Substitutions in a nanobody against a spider Zf-3CxxC protein

We began with a nanobody modelled against a mostly loop-built surface of a Zf-3CxxC domain-containing protein from Araneoidea.

The starting nanobody was: QVQLQESGGGLVQAGGSLRLSCAASGNTSNIDVMGWYRQAPGKEREFVAGINRKGITTYADSVKGRFTISRDNAKNTVYLQMNSLKPEDTAVYYCAVLEDRGHDYPYLILYWGQGTQVTVSS

Its target was: MASPPPRIVHSENVSGLINTMMSRHQLRPSDIKKERRAFVVHGRGEFCCNFCPNSWESFYSWIQVDLKDQRIVYRWKMKCKLCYLNPRHIGVEPTFDVEETEKMIEKAIYS

Here is the predicted structure of the unmutated complex.
């Protein structure tokens, strides 16, 4: 039996998901202090190379979540191993399915 | 801890073919990517082709359709079949092997062969 493909959270949907997760924890943007708003968290990310058909997974895919602005402000890139020394390749950003995105947002909320 | 042995270089006429081989030995359990680079005199070393453990390949634009990379995982050996050779393919060709010793984060070690000369006469 084939598994359905995982749903991928697009950037425009992330703010809605952050807001939903914060609401579940009775947390509003106004409750977030300006000096303690953005948190570096990691999770299982997927990467697709821009130069070849290679793709890979990493359980240490890092993002920074801003709870006050309710967005991902940074995603740390990872280089394709197949193209490692290719000077045109600067690395690619991870993508995350919905479940993993929720887990990472929750990590940021409880930080 | 990985040793590389290259073979198959030489002199060939334009339009001809050569097959390069590179065998990896030593501690080979963490080898992921194998590939080929080349360096012509007075130029920087450039990527030619790479292949991962799953058999996914990539090629420099200049060699697509003419060169084919393959590997034998049981022998830890990578091959480069070079067809329709041109004088601009003249270079020292280097085998390259990428080991990943990482646990939580990639820890990449790149090994190079000694190089084998390929000369394509017009």
């Amino acid at each position: 039996m084939a598994s359905p493909p995982p749903r991928i959270v697009h950037s425009e949907n992330v703010s809605g998901l952050i807001n939903t997760m914060m609401s579940r924890h009775q947390l509003r943007p106004s409750d977030i202090k300006k000096e303690r708003r953005a948190f570096v968290v990691h999770g299982r990310g997927e990467f697709c190379c821009n130069f070849c058909p290679n793709s890979w997974e990493s359980f240490y895919s890092w993002i920074q979540v801003d709870l006050k602005d309710q967005r991902i402000v940074y995603r740390w890139k990872m280089k394709c191993k197949l193209c490692y020394l290719n000077p045109r390749h600067i690395g690619v950003e991870p993508t995350f399915d919905v479940e993993e995105t929720e887990k990472m947002i929750e990590k940021a909320i409880y930080s | 801890q990985v040793q590389l042995q290259e073979s198959g270089g030489g002199l060939v006429q334009a339009g001809g073919s050569l097959r390069l081989s590179c065998a990896a030995s030593g501690n080979t359990s963490n080898i992921d990517v194998m590939g080929w680079y080349r360096q012509a005199p007075g130029k920087e070393r450039e990527f030619v082709a790479g292949i991962n453990r799953k058999g996914i390949t990539t090629y420099a634009d200049s060699v697509k359709g003419r060169f084919t990379i393959s590997r034998d995982n049981a022998k830890n050996t990578v091959y480069l079949q070079m067809n329709s050779l041109k004088p601009e393919d003249t270079a020292v060709y280097y085998c390259a092997v990428l080991e990943d010793r990482g646990h939580d984060y990639p820890y990449l070690i790149l090994y190079w062969g000694q190089g084998t000369q390929v000369t394509v006469s017009s």

Numbering runs sequentially along each chain, not by an antibody scheme, and residues are the binder's unless assigned to the target. The nanobody gathered around target Lys81, Leu82, Tyr84 and Leu85, with CDR2 reaching target Asn54 and CDR3 reaching target Tyr60 and Met78. All structures and binding effects here were computed, and would need experiments to confirm them. Each trial altered the current lead, the best design up to then.

The first trial changed Asp32 to Glu, Thr57 to Ser and Leu108 to Gly. Asp32 had formed a salt bridge with target Lys81, Thr57 had grazed the target, and Leu108 had rested on target Lys81 and Tyr84. In this variant, the predicted interaction was weakened. No reliable pose emerged, though glycine may have removed useful packing.

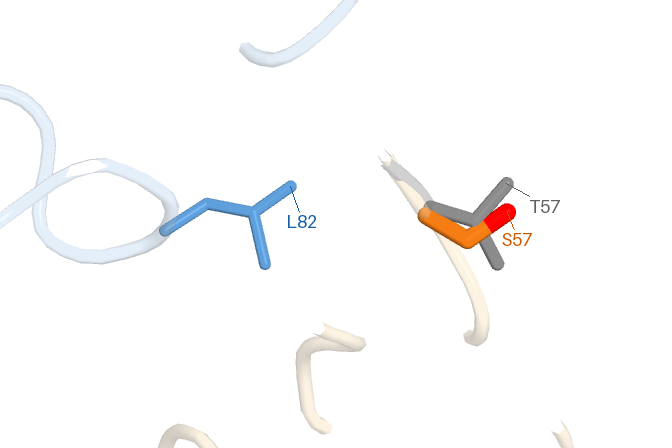
Thr57 to Ser is overlaid near target Leu82, with the old side chain gray, the new one orange and target residues blue. Dashes in these pictures mark polar contacts in a single prediction; the text follows the consensus of the predictions, so the two can differ.

Next came Val33 to Ile, Ile51 to Phe and Ile56 to Phe. All three had bordered target Leu82, Ile51 only marginally. This form was predicted to grip less tightly. Its placement was uncertain, but three larger side chains could have crowded that leucine.

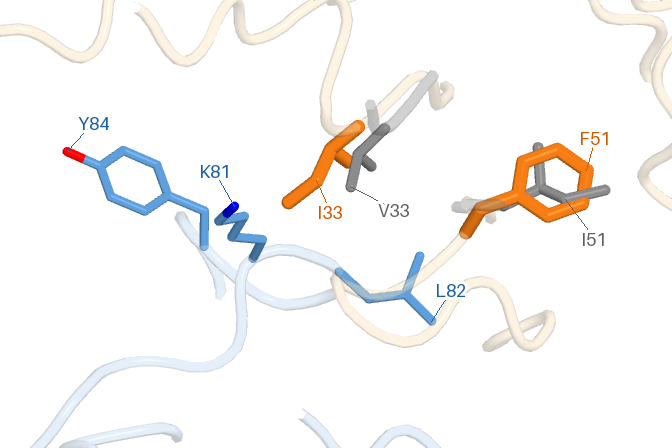
Val33 to Ile and Ile51 to Phe are overlaid near target Lys81, Leu82 and Tyr84.

The third trial changed Asp32, the partner of target Lys81, to Arg, and Asp104, against target Tyr60, to Asn. The modelled complex appeared less stable than the current lead. It had no dependable pose, though arginine might have repelled the lysine.

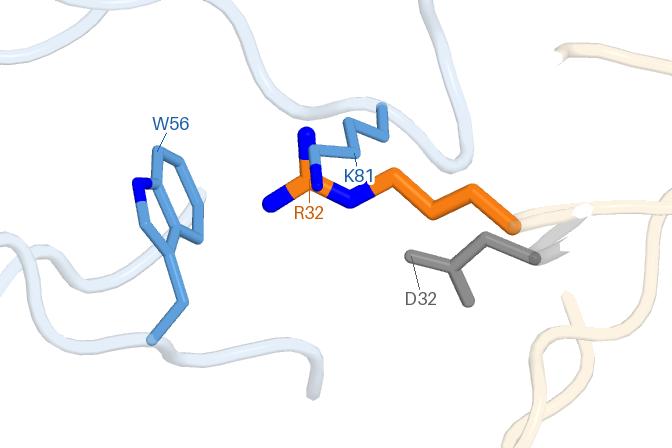
Asp32 to Arg is overlaid near target Trp56 and Lys81.

The binder was then altered by Ile56 to Met and Leu98 to Glu. Ile56 had touched target Pro53, Asn54 and Leu82, and Leu98 target Lys81 and Tyr84. Its predicted grip was loosened. The geometry was unresolved, but burying a charge at position 98 may have been costly.

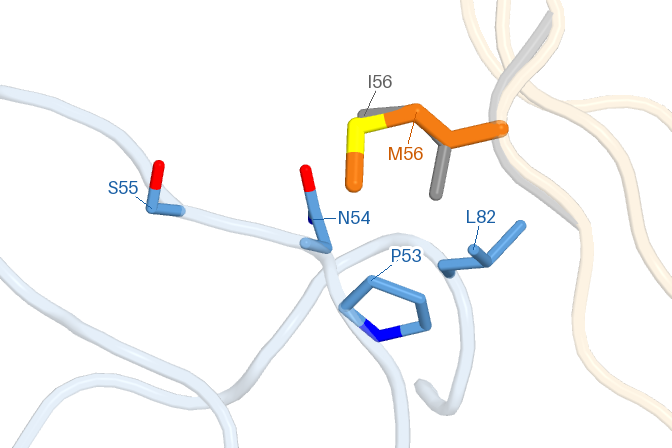
Ile56 to Met is overlaid near target Pro53, Asn54 and Leu82.

The fifth trial combined Thr58 to Ser, Pro106 to Tyr and Leu108 to Tyr. These had met, respectively, target Leu82, target Met78, and target Lys81 and Tyr84. The computed interaction was weakened. Without a trustworthy pose, contacts could not explain why.

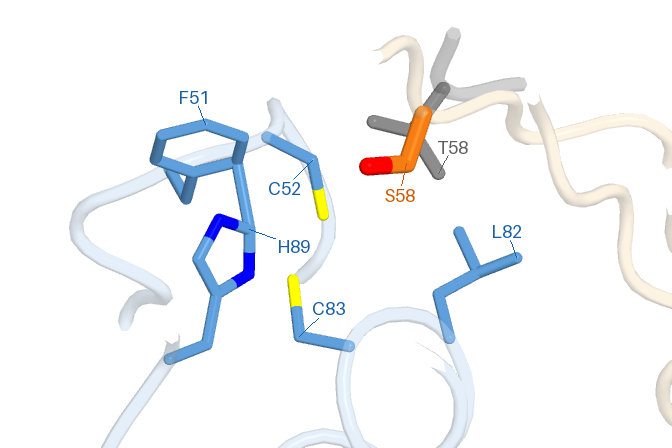
Thr58 to Ser appears with target Cys52, Leu82 and Cys83.

The sixth trial changed Asp32 to Glu, Ile56 to Leu and Tyr105 to Leu. Asp32 had paired with target Lys81, Ile56 had covered target Pro53, Asn54 and Leu82, and Tyr105 had lacked a consistent partner. This form was predicted to grip more tightly, and became the current lead. Leu56 kept the same neighbours and Leu105 reached target Tyr60, while Glu32 made no lasting contact and Asn52 lost its hydrogen bond to target Asn54. The new packing perhaps outweighed those losses.

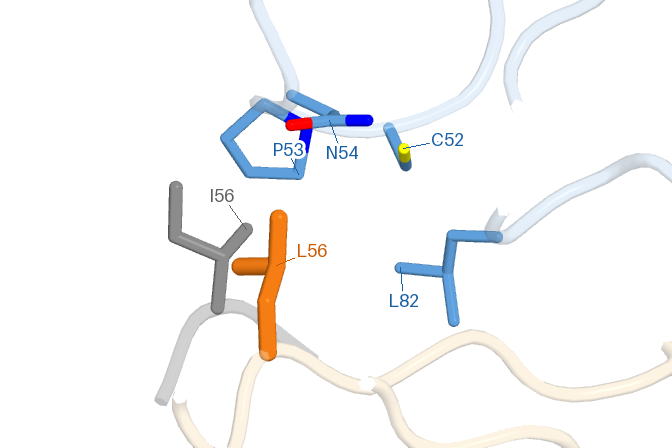
Ile56 to Leu appears with target Pro53, Asn54 and Leu82.

Then came Gly50 to Pro and Leu105 to Asn. Gly50 had brushed target Leu82, and Leu105 had leaned on target Tyr60. Carrying both, the modelled complex appeared more stable, and both were kept. Pro50 now pressed against target Leu82, while Asn105 only grazed target Tyr60. Thr58 shifted from target Leu82 to Cys52, and Trp112 gained contact with target Leu85 as Tyr37 lost a hydrogen bond to that residue's backbone. Proline may have filled a gap, though it was not tested alone.

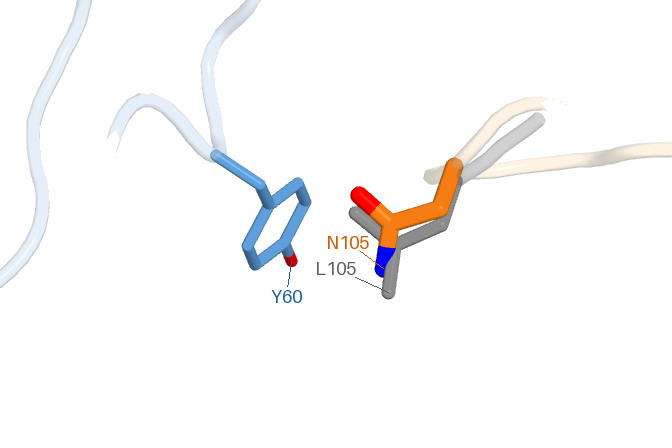
Leu105 to Asn appears with target Tyr60.

The binder was next altered by Pro50 to Glu and Ile51 to Leu. Pro50 had sat against target Leu82, which Ile51 scarcely reached. Its predicted grip was greatly loosened. No clear pose emerged, but a carboxylate would probably suit that leucine poorly.

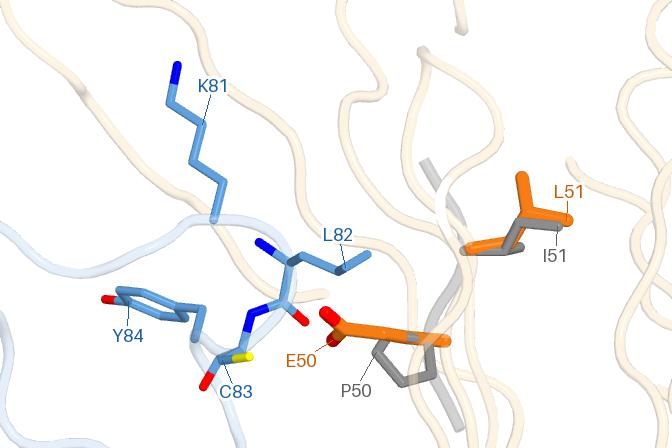
Pro50 to Glu and Ile51 to Leu are overlaid near target Lys81, Leu82 and Tyr84.

The ninth trial changed Asp104, on target Tyr60, to Phe, and Leu108, on target Tyr84, to Trp. In this variant, the predicted interaction was weakened. Both kept their partners and Trp108 added target Lys81, but Leu98 lost that lysine and Pro106 lost target Met78. In this background, the rings may have displaced the rest of CDR3.

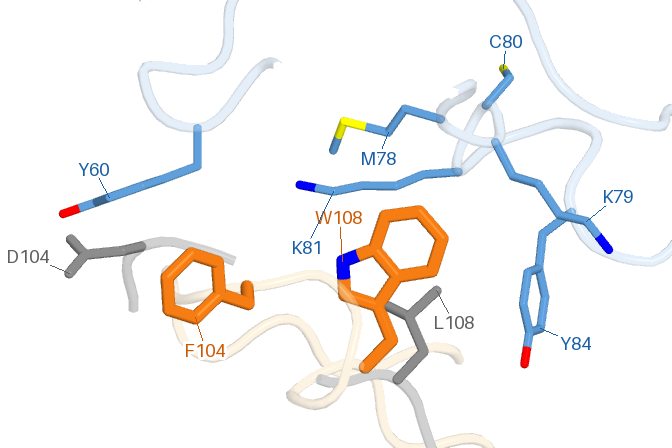
Leu108 to Trp and Asp104 to Phe appear with target Tyr60, Met78, Lys81 and Tyr84.

The tenth trial paired Asn52 to Ala with Leu108 to Trp. Asn52 had skimmed target Leu82, and Leu108 had touched target Tyr84. This form was expected to grip less tightly. Trp108 spread across target Lys79, Lys81 and Tyr84, but the same Leu98 and Pro106 contacts vanished, suggesting that the shared tryptophan had shifted the loop.

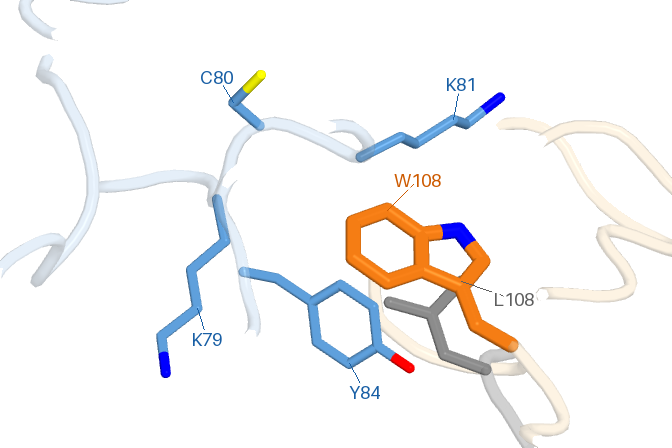
Leu108 to Trp appears with target Lys79, Lys81 and Tyr84.

Next were Thr58 to Tyr and Leu108 to Tyr, at positions touching target Cys52 and Tyr84 respectively. The modelled complex appeared less stable than the current lead. Both contacts survived and Tyr108 added target Lys81, yet Pro106 again left target Met78, perhaps cancelling the gain.

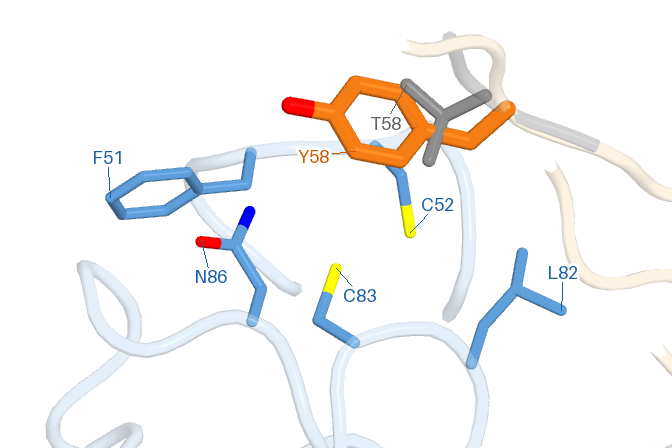
Thr58 to Tyr appears with target Phe51, Cys52 and Leu82.

The twelfth trial altered the binder by Ile51 to Thr, Asp104 to Phe and Leu108 to Trp. Ile51 had grazed target Leu82, while the others had met target Tyr60 and Tyr84. Its predicted grip was sharply loosened, with no reliable pose. Only Thr51 distinguished this from the ninth trial, so Ile51 may have supported the nanobody's own fold.

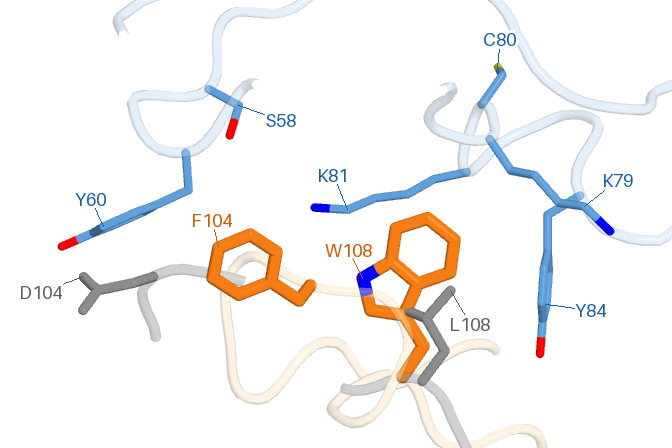
Leu108 to Trp and Asp104 to Phe appear with target Tyr60, Lys81 and Tyr84.

Then came Pro50 to Phe and Leu108 to Glu, replacing partners of target Leu82 and Tyr84. The computed interaction was greatly weakened. Placement was uncertain, but phenylalanine may have been too large, and glutamate too polar.

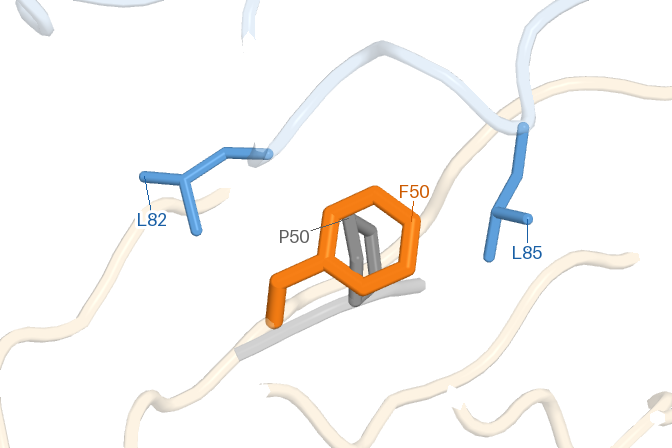
Pro50 to Phe is overlaid near target Leu82 and Leu85.

The fourteenth trial changed Asn52, at the edge of target Leu82, to Ala, and Leu110, against target Leu85, to Gln. This form was predicted to grip more tightly, and became the current lead. Both positions kept their neighbours. Elsewhere, Thr58 regained target Leu82, Leu108 regained target Lys81, and Leu98 moved from target Lys81 to Leu85, so the benefit may have been indirect.

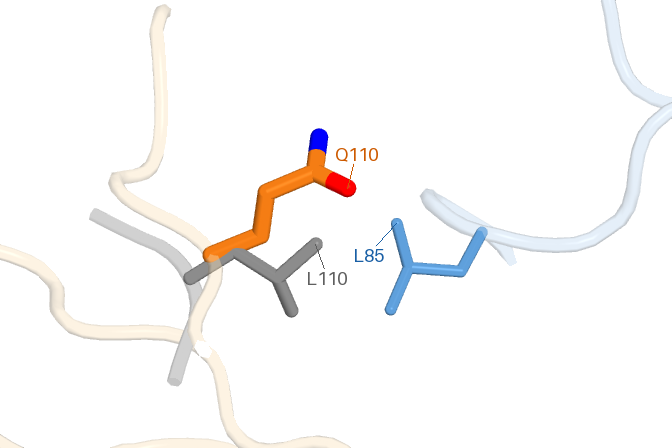
Leu110 to Gln appears with target Leu85.

The next trial repeated Asp104 to Phe and Leu108 to Trp. Asp104 had touched target Tyr60, while Leu108 had lain on target Lys81 and Tyr84, with a backbone hydrogen bond to the latter. The modelled complex appeared more stable, and both substitutions were carried forward. The rings packed against the same partners, Glu32 formed a salt bridge with target Lys81 in place of Asp100, and Asn105 gained a hydrogen bond to target Ser58. The backbone bond at position 108 disappeared and Thr58 left target Leu82, but this time Pro106 held target Met78. Ala52 and Gln110, absent in the ninth trial, had apparently helped the interface accommodate the rings.

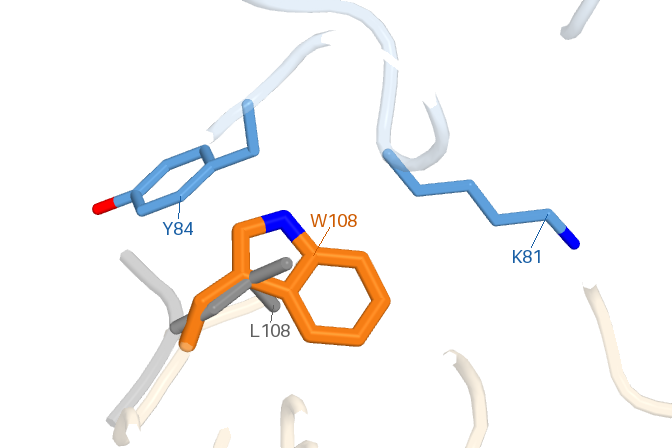
Leu108 to Trp appears with target Lys81 and Tyr84.

The binder was then altered by Val33 to Trp and Asn105 to Ile. Val33 had touched target Lys81, while Asn105 had contacted target Met78 and hydrogen-bonded to target Ser58 and the backbone of target Tyr60. Its predicted grip was greatly loosened. No dependable pose emerged, but isoleucine's side chain cannot make those bonds, and tryptophan may have crowded the lysine.

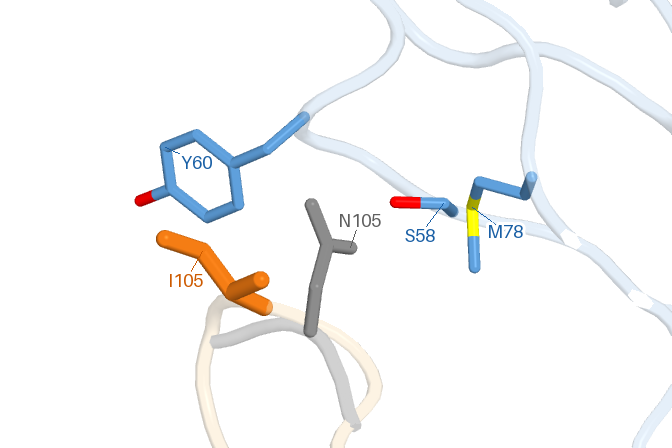
Asn105 to Ile appears with target Ser58, Tyr60 and Met78.

The seventeenth trial changed Thr58, on target Cys52, to Ser, and Trp108, on target Lys81 and Tyr84, to Ile. In this variant, the predicted interaction was much weakened. Ile108 kept both partners, but binder Ser58 only brushed the target, and Asn105 lost its hydrogen bonds and its contact with target Met78. The smaller side chains may have let the interface slip.

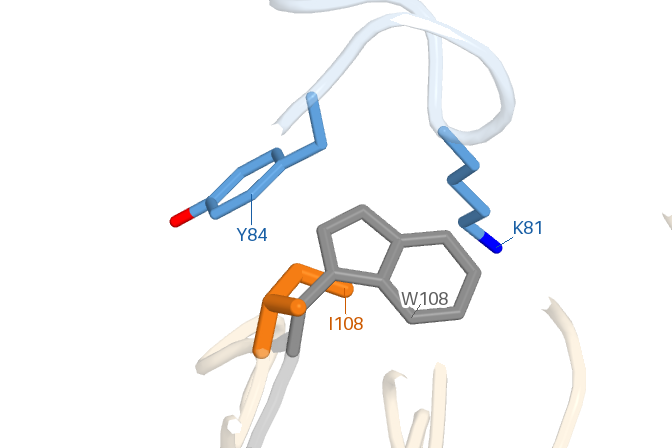
Trp108 to Ile appears with target Lys81 and Tyr84.

The best design came from the fifteenth trial, with a confidently modelled interface and predicted binding far better than the start. It carried Glu32, Pro50, Ala52, Leu56, Phe104, Asn105, Trp108 and Gln110.

Its sequence was: QVQLQESGGGLVQAGGSLRLSCAASGNTSNIEVMGWYRQAPGKEREFVAPIARKGLTTYADSVKGRFTISRDNAKNTVYLQMNSLKPEDTAVYYCAVLEDRGHFNPYWIQYWGQGTQVTVSS

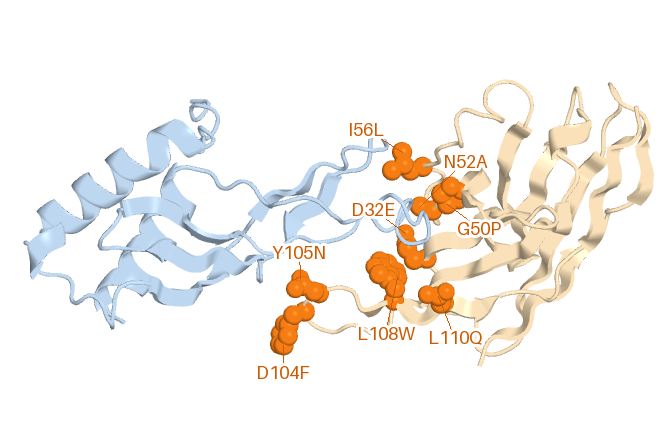
The final complex shows the target in pale blue and the binder in pale orange, with side chains changed from the start as orange spheres.

So what did this target want? The predictions favored enclosing target Lys81 and Tyr84, with an acidic Glu32 and compact Val33 at the lysine, Leu98 at the tyrosine, and Trp108 across both. Target Leu82 suited modest nonpolar partners, Pro50 and Leu56, with Thr58 nearby on target Cys52, while Tyr37, Leu98, Gln110 and Trp112 surrounded target Leu85. At target Ser58, Tyr60 and Met78, they favored an aromatic Phe104, a hydrogen-bonding Asn105 and a retained Pro106.

They disfavored combinations with a positive charge at binder position 32, acids at 50, 98 or 108, bulky rings at 33 or 50, or replacements for Ile51 or Thr58. Because substitutions came in groups, these preferences remained inferences. Large CDR3 rings paid off only when the neighbouring contact with target Met78 survived.